# Side-chain replacements in a minibinder against a DUF4440 protein

The target was a DUF4440 domain-containing protein from Bacteroidota, and the binder was a helical miniprotein of 76 residues.

Target sequence: MKFLIFSCCILSGLASLAQTASDDVTMVKKLNEDWIHSYPGKDTATMARILADDLIMITPNGSRIGKQDILNSMASPSQQVKSTKVDKTEVRLVGNTAMVFAEASFVTVDNADGKEATGRTSYLDIYEKRHGRWVAIAAHVTYLGQ

Starting binder: SEFEEGLRELVEAARENQEAFFQNVFAGPAVIEKQLEVAEKDPSQRKMVRLMRRLRKKFGPEGLQRLMQRAFRELQ

Here is the predicted structure of the unmutated complex.
């Protein structure tokens, strides 16, 4: 009788751990999608919720920018992103840290003539779970070409 | 127009040094100076940096970003 109760608790613990990891990967994938899709609509409110206040992003030329730099640039009327797509995603979860290795594509448009251009990036984003919430704390972006 | 002349200059410079252009093409208006400060440390990018600073002075940070986005399209 005592043996059977002990074995049931062990199995319940393993299932709970697997579900927690699956939920975290799903959440981080959603945040990555939300971040990338914030550009066409200039959704600075969504991006501000995703980005940690202490975030550091390394841009393709090696410069380092912060959250406010990103929000201010995104809000600019000169940014004309028509659409974005996350093309590849791999998430590696290590405790309260998640690494997102991804590729995204985007379409820009010139509102004057409606002509479009495309581009692709590869990036590594690092998320940290803080007080039960995932936030982006670092990013490194590489330009892949048009 | 003055904008189209600036665009032709930027496209020509980008064709001469595509790496310098593409490493800096997505600098928003709020960060363009940080980008240019990094880029000017590389002697091979100084011509591009001088041009981008002149265009920024003439058209403002947002005008430069629009020129860079148009040049990006022209290079496809």

The site spread across several parts of the target. One side included the P60–N61 loop, the strand after it, and a helix bearing D69 and N72 that led into a loop with S76 and S78. The other included strand residues F106, A117, T118 and Y143, with acidic D110 and D113 nearby.

Every structure and binding outcome described here was computed rather than measured. Each round made one replacement in the working design, meaning the best binder up to that point.

## Round 1: Q65N

The Q65N variant was set against the working design, still the starting binder, and its predicted binding was about the same. In binder helix 5, Q65 had rested against target S78 and hydrogen-bonded to it. Asparagine, with the same amide on a shorter stem, kept the bond but lost the packing, which suggested that the extra length mattered little. Q65 stayed.

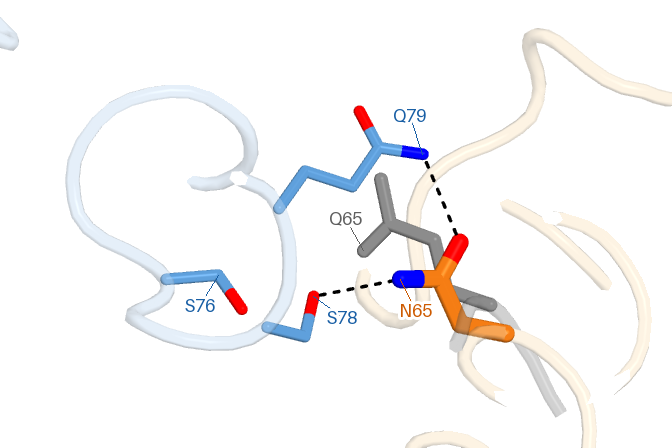
Binder Q65N near target S76, S78 and Q79, with the old side chain gray, the new one orange and target residues blue. Only one of the repeated predictions is pictured each time, with dashes for its possible hydrogen bonds; the text goes by what most predictions agree on, which may be fewer bonds.

## Round 2: L75S

For the L75S variant, predicted binding deteriorated sharply. Binder L75, late in helix 5, had only grazed target Q146, yet with serine no reliable bound arrangement emerged. So faint a contact could hardly explain this. Leucine may have supported the binder's own helix or core, which a small polar residue would do poorly. L75 was retained.

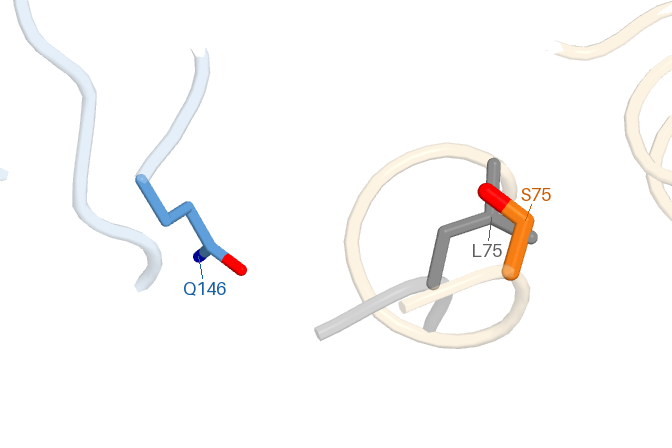
Binder L75S beside target Q146.

## Round 3: Q69H

Q69H versus the working design gave a better prediction, and it was carried forward. Binder Q69, in helix 5, had brushed target S78 and Q79, while histidine made no consistent target contact in this round. Elsewhere, binder E62 gained a hydrogen bond to the backbone of target S78. The benefit may therefore have come indirectly, through the seating of the helix.

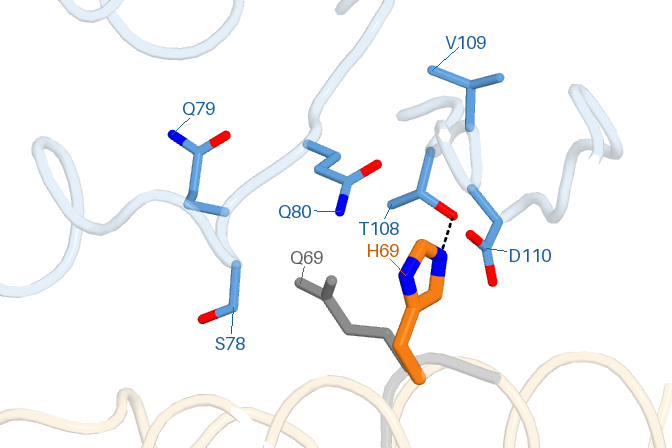
Binder Q69H among target S78, Q79, Q80, T108, V109 and D110.

## Round 4: R73K

Set against the working design, R73K proved far inferior in predicted binding. Binder R73, in helix 5, had formed a salt bridge with target D113 and lain along K115 and A117. The lysine variant could not be placed on the target with confidence. Since both residues are positive, arginine's longer reach and flat, hydrogen-bonding guanidinium group probably mattered beyond charge. R73 stayed.

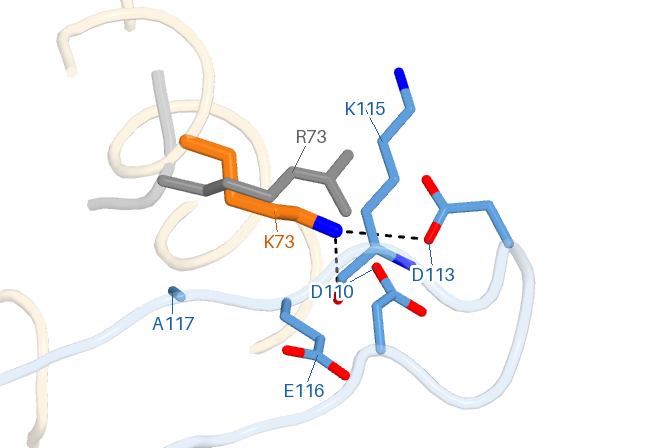
Binder R73K with target D110, D113, K115, E116 and A117.

## Round 5: R66M

With R66M, modelled binding declined. Binder R66, also in helix 5, had made only glancing contact with target S78, and methionine made none that lasted. Binder Q65 gained a hydrogen bond to target S78, so the contacts did not explain the decline. A charged residue may simply have suited this position better than a hydrophobic one, and R66 was kept.

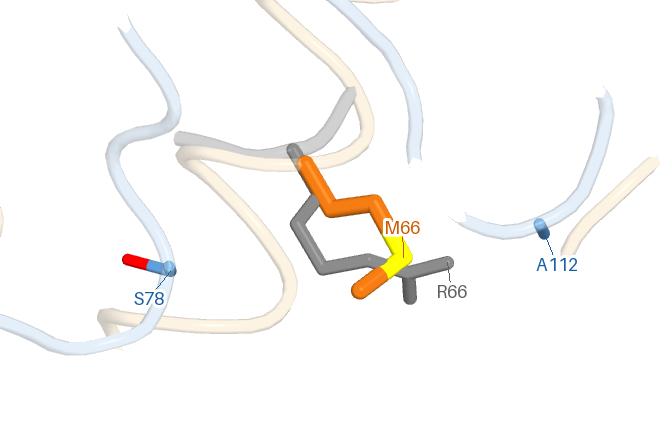
Binder R66M near target S78 and A112.

## Round 6: A39V

The comparison for A39V came out far worse in the prediction, and alanine remained. Binder A39, in helix 3, had sat just within reach of target N61. Valine pressed against that residue, but neighboring binder V38 lost its own contact there, and binder E62 lost its hydrogen bonds to target S78. The branched side chain apparently shifted the binder, costing more than its new contact supplied.

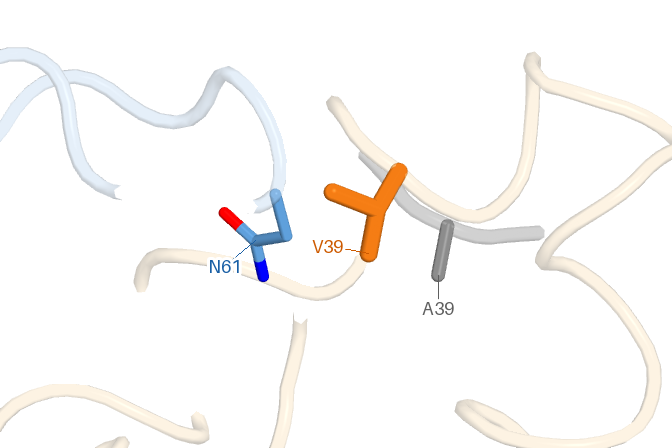
Binder A39V beside target N61.

## Round 7: Q35Y

When Q35Y was compared with the working design, its computed binding was much poorer. Binder Q35, in helix 3, had hydrogen-bonded to target T59 and made a backbone hydrogen bond with N61. Tyrosine still touched N61 but made neither bond, and binder P29, V31 and V38 each lost a contact. The ring seemed too bulky for the space, and Q35 stayed.

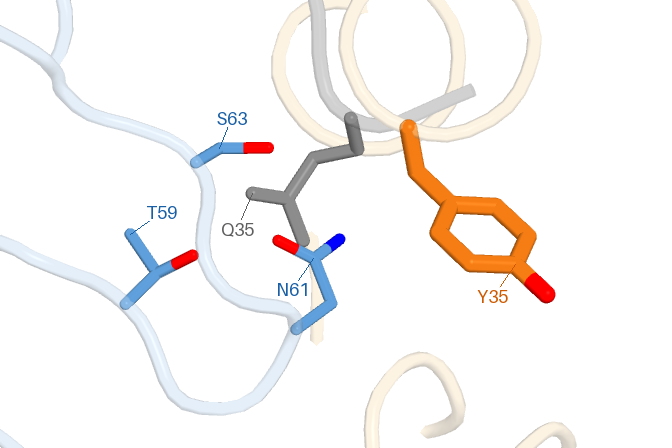
Binder Q35Y with target T59, N61 and S63.

## Round 8: N24F

For N24F, predicted binding improved, and the variant became the working design. Binder N24, in helix 2, had hydrogen-bonded to target N61, whereas phenylalanine only skimmed it. Nearby, binder V25 took up contact with target Y143 as binder F26 gave it up. The hydrogen bond was evidently dispensable, and the gain may have come from a resettling of the adjacent binder loop.

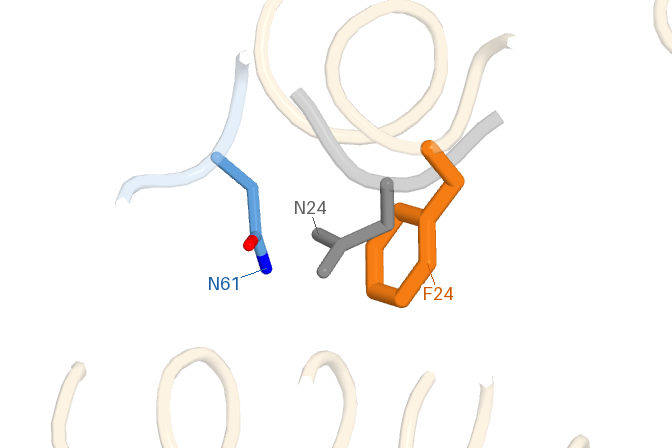
Binder N24F beside target N61.

## Round 9: F22Q

F22Q against the working design yielded a better prediction, so it was adopted. At this helix 2 position, phenylalanine and glutamine both leaned on target Y143, showing that the contact needed no aromatic partner. Binder E62 regained its hydrogen bond to the backbone of target S78, while binder Q65 lost its bond to that serine. These small exchanges left the improvement unexplained.

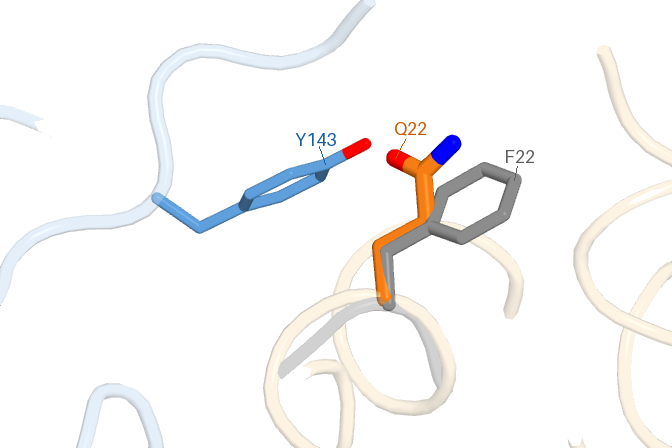
Binder F22Q beside target Y143.

## Round 10: Q76M

The Q76M variant was weighed against the working design, and its expected binding was inferior. Q76, the binder's C-terminal residue, had nestled against target A117 and Q146 and hydrogen-bonded to the backbone of T118. Methionine kept only the Q146 contact. It is similar in size but has no amide, which pointed to the hydrogen bond as an anchor for the chain end. Q76 stayed.

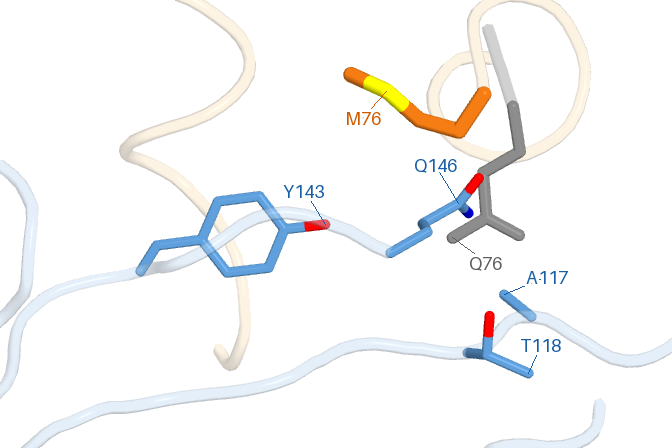
Binder Q76M with target A117, T118, Y143 and Q146.

## Round 11: F72Q

For F72Q, modelled binding weakened, and phenylalanine was retained. Binder F72, in helix 5, had lain against the ring of target Y143, but glutamine found no stable partner. Binder E62 also lost hydrogen bonds to target S76 and S78. The exchange that had helped at binder position 22 thus hurt here, plausibly because this approach to Y143 needed a broad hydrophobic face.

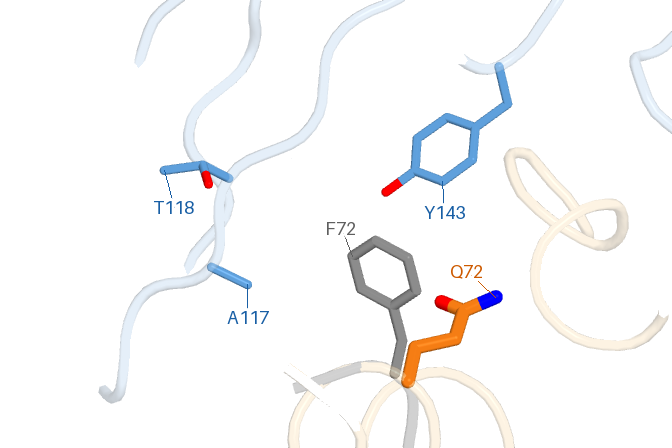
Binder F72Q with target A117, T118 and Y143.

## Round 12: Q35S

Q35S versus the working design was predicted to be worse and was dropped. Serine preserved the backbone hydrogen bond with target N61 but lost glutamine's packing against N61 and S63. Taken with the tyrosine result, this suggested that binder position 35 needed a side chain long enough to fill the space yet slim enough to fit.

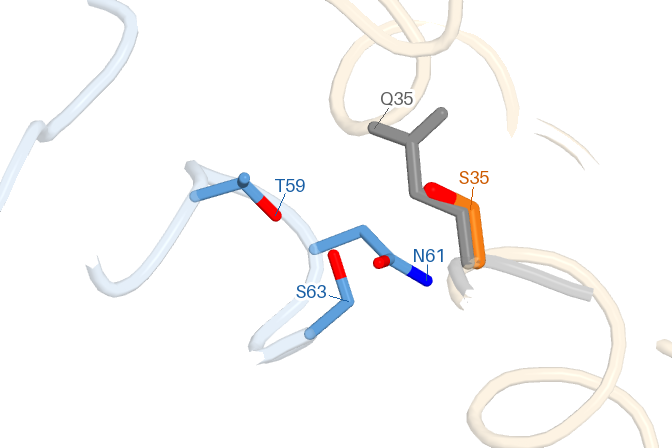
Binder Q35S with target T59, N61 and S63.

## Round 13: V38T

Compared with the working design, V38T showed poorer predicted binding. Binder V38, in helix 3, had covered target N61, G62 and S63, and threonine met the same residues. The two have nearly the same shape, but threonine carries a hydroxyl in place of a methyl. Covering that hydroxyl without a hydrogen-bond partner was the likely cost. V38 stayed.

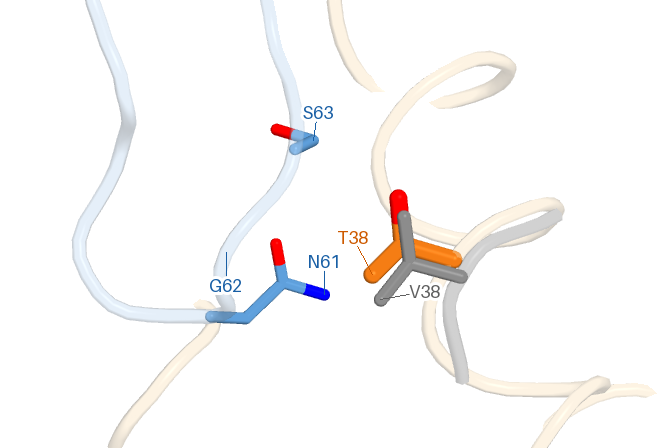
Binder V38T with target N61, G62 and S63.

## Round 14: G28A

With G28A, computed binding fell steeply. Binder G28, in the loop before helix 3, had scarcely reached target S73. Alanine contacted target N72 and S73 and added a backbone hydrogen bond to S73, but binder V25, P29 and A30 lost their contacts with target Y143, S76 and N72, respectively. The loop probably relied on glycine's small size or backbone freedom, and G28 was kept.

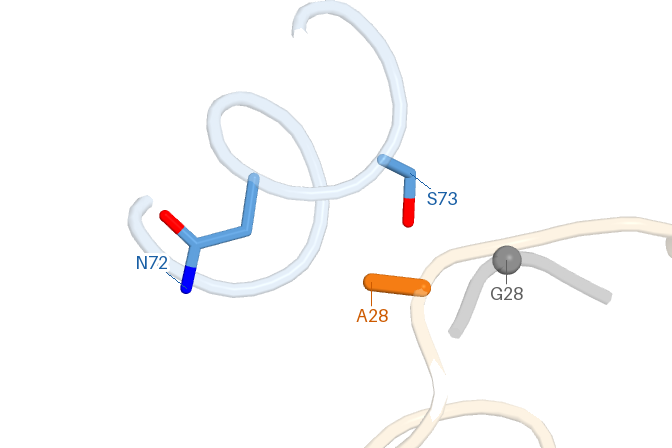
Binder G28A near target N72 and S73.

## Round 15: F72V

The prediction for F72V was far worse than for the working design. Valine lost the contact with target Y143 and merely grazed A117, from which binder Q76 also withdrew. Since both valine and glutamine fell short, hydrophobicity alone seemed insufficient at binder position 72, where the ring's reach and surface appeared to count. F72 stayed.

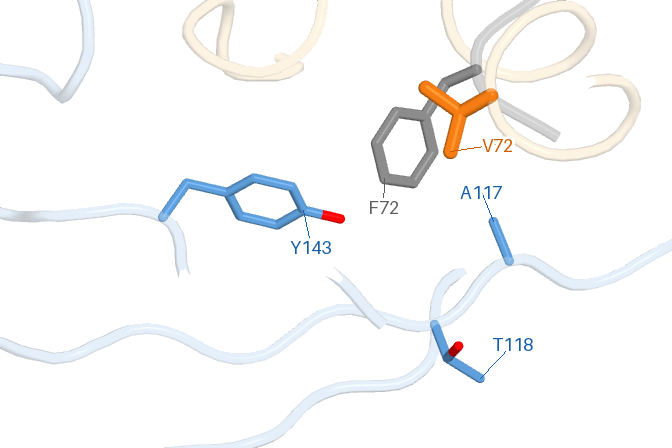
Binder F72V with target A117, T118 and Y143.

## Round 16: Q76I

Set beside the working design, Q76I was far inferior in modelled binding and was discarded. Isoleucine lost the hydrogen bond to the backbone of target T118 and the packing against A117, leaving a faint touch on Q146. Like methionine it had no amide, and its branched shape may have fitted the site even less well.

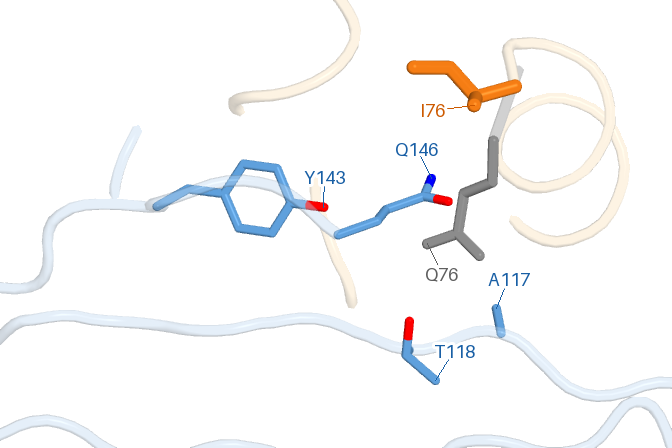
Binder Q76I with target A117, T118, Y143 and Q146.

## Round 17: Q76R

For Q76R, predicted binding deteriorated. Arginine can donate hydrogen bonds, yet it held no persistent contact with the target. Every replacement tried at binder position 76 had lost both the bond to target T118 and the contact with A117, suggesting a need for glutamine's particular length and neutral amide. Q76 remained.

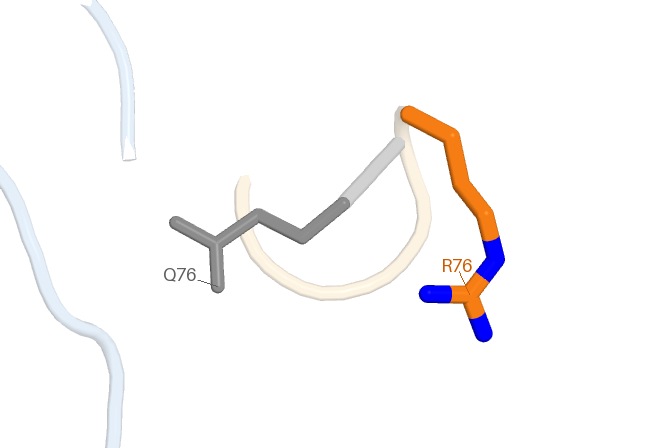
Binder Q76R, with the old binder laid onto the new pose and no target residue close enough to be drawn.

## Round 18: Q23Y

Q23Y against the working design gave a worse prediction, and glutamine stayed. Binder Q23, in helix 2, had touched target N61 and shared a backbone-to-backbone hydrogen bond with it. Tyrosine kept these and also reached target P60 and Y143. However, binder P29 and A30 parted from target S76 and N72, and binder E62 lost its bond to the backbone of target S78. The larger ring may have tilted the binder away from those residues.

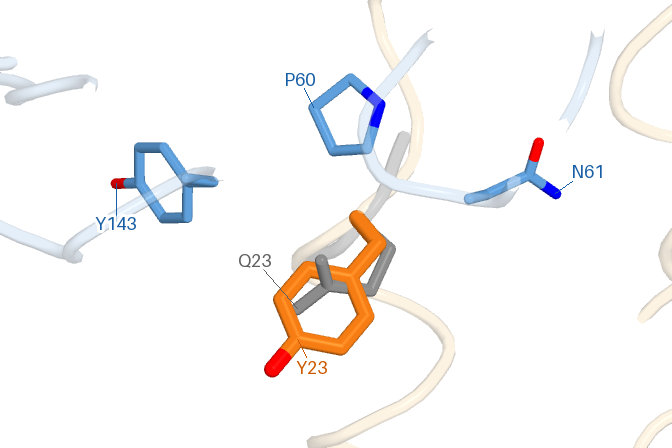
Binder Q23Y with target P60, N61 and Y143.

## The final design

The best design combined Q69H, N24F and F22Q. It was predicted to bind far better than the starting binder, with a confidently modelled interface.

Final binder: SEFEEGLRELVEAARENQEAFQQFVFAGPAVIEKQLEVAEKDPSQRKMVRLMRRLRKKFGPEGLQRLMHRAFRELQ

In this complex, binder H69 hydrogen-bonded to target T108 and lay against V109 and D110, contacts it had not held steadily when first introduced.

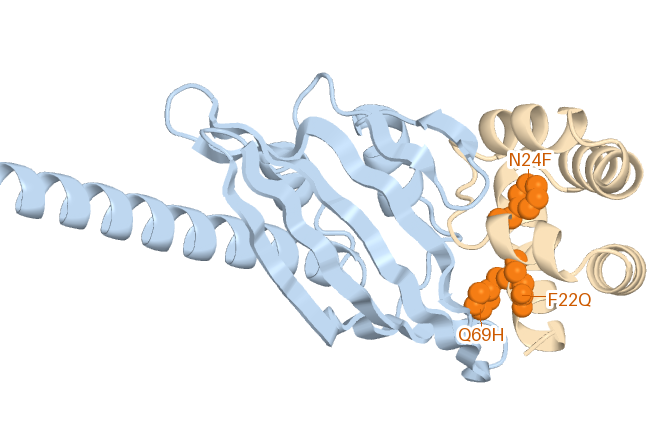
The whole final complex, with the target pale blue, the binder pale orange and side chains that differ from the start as orange spheres.

## What this target wants from a binder

At the binder's C-terminal end, the predictions favored aromatic F72 against target Y143, arginine at 73 for target D113, and glutamine at 76 for the backbone of target T118. They also preferred H69, R66 and L75, although the last two had little direct contact.

Around target N61, they favored slender glutamines at binder positions 23 and 35, nonpolar V38 and small A39, with glutamine at 22 and phenylalanine at 24. Binder position 65 tolerated either amide. The final model also placed binder F26 in a hydrophobic patch around target F106 and V141, binder E62 at target S76 and S78, and binder K34 and R70 in salt bridges with target D69 and D110. Those binder positions were never varied.

The predictions argued against added bulk at binder positions 23, 28, 35 and 39, where a local contact repeatedly came with losses elsewhere. They also disfavored seemingly conservative replacements such as R73K and V38T, which kept charge or shape but changed the chemistry presented to the target.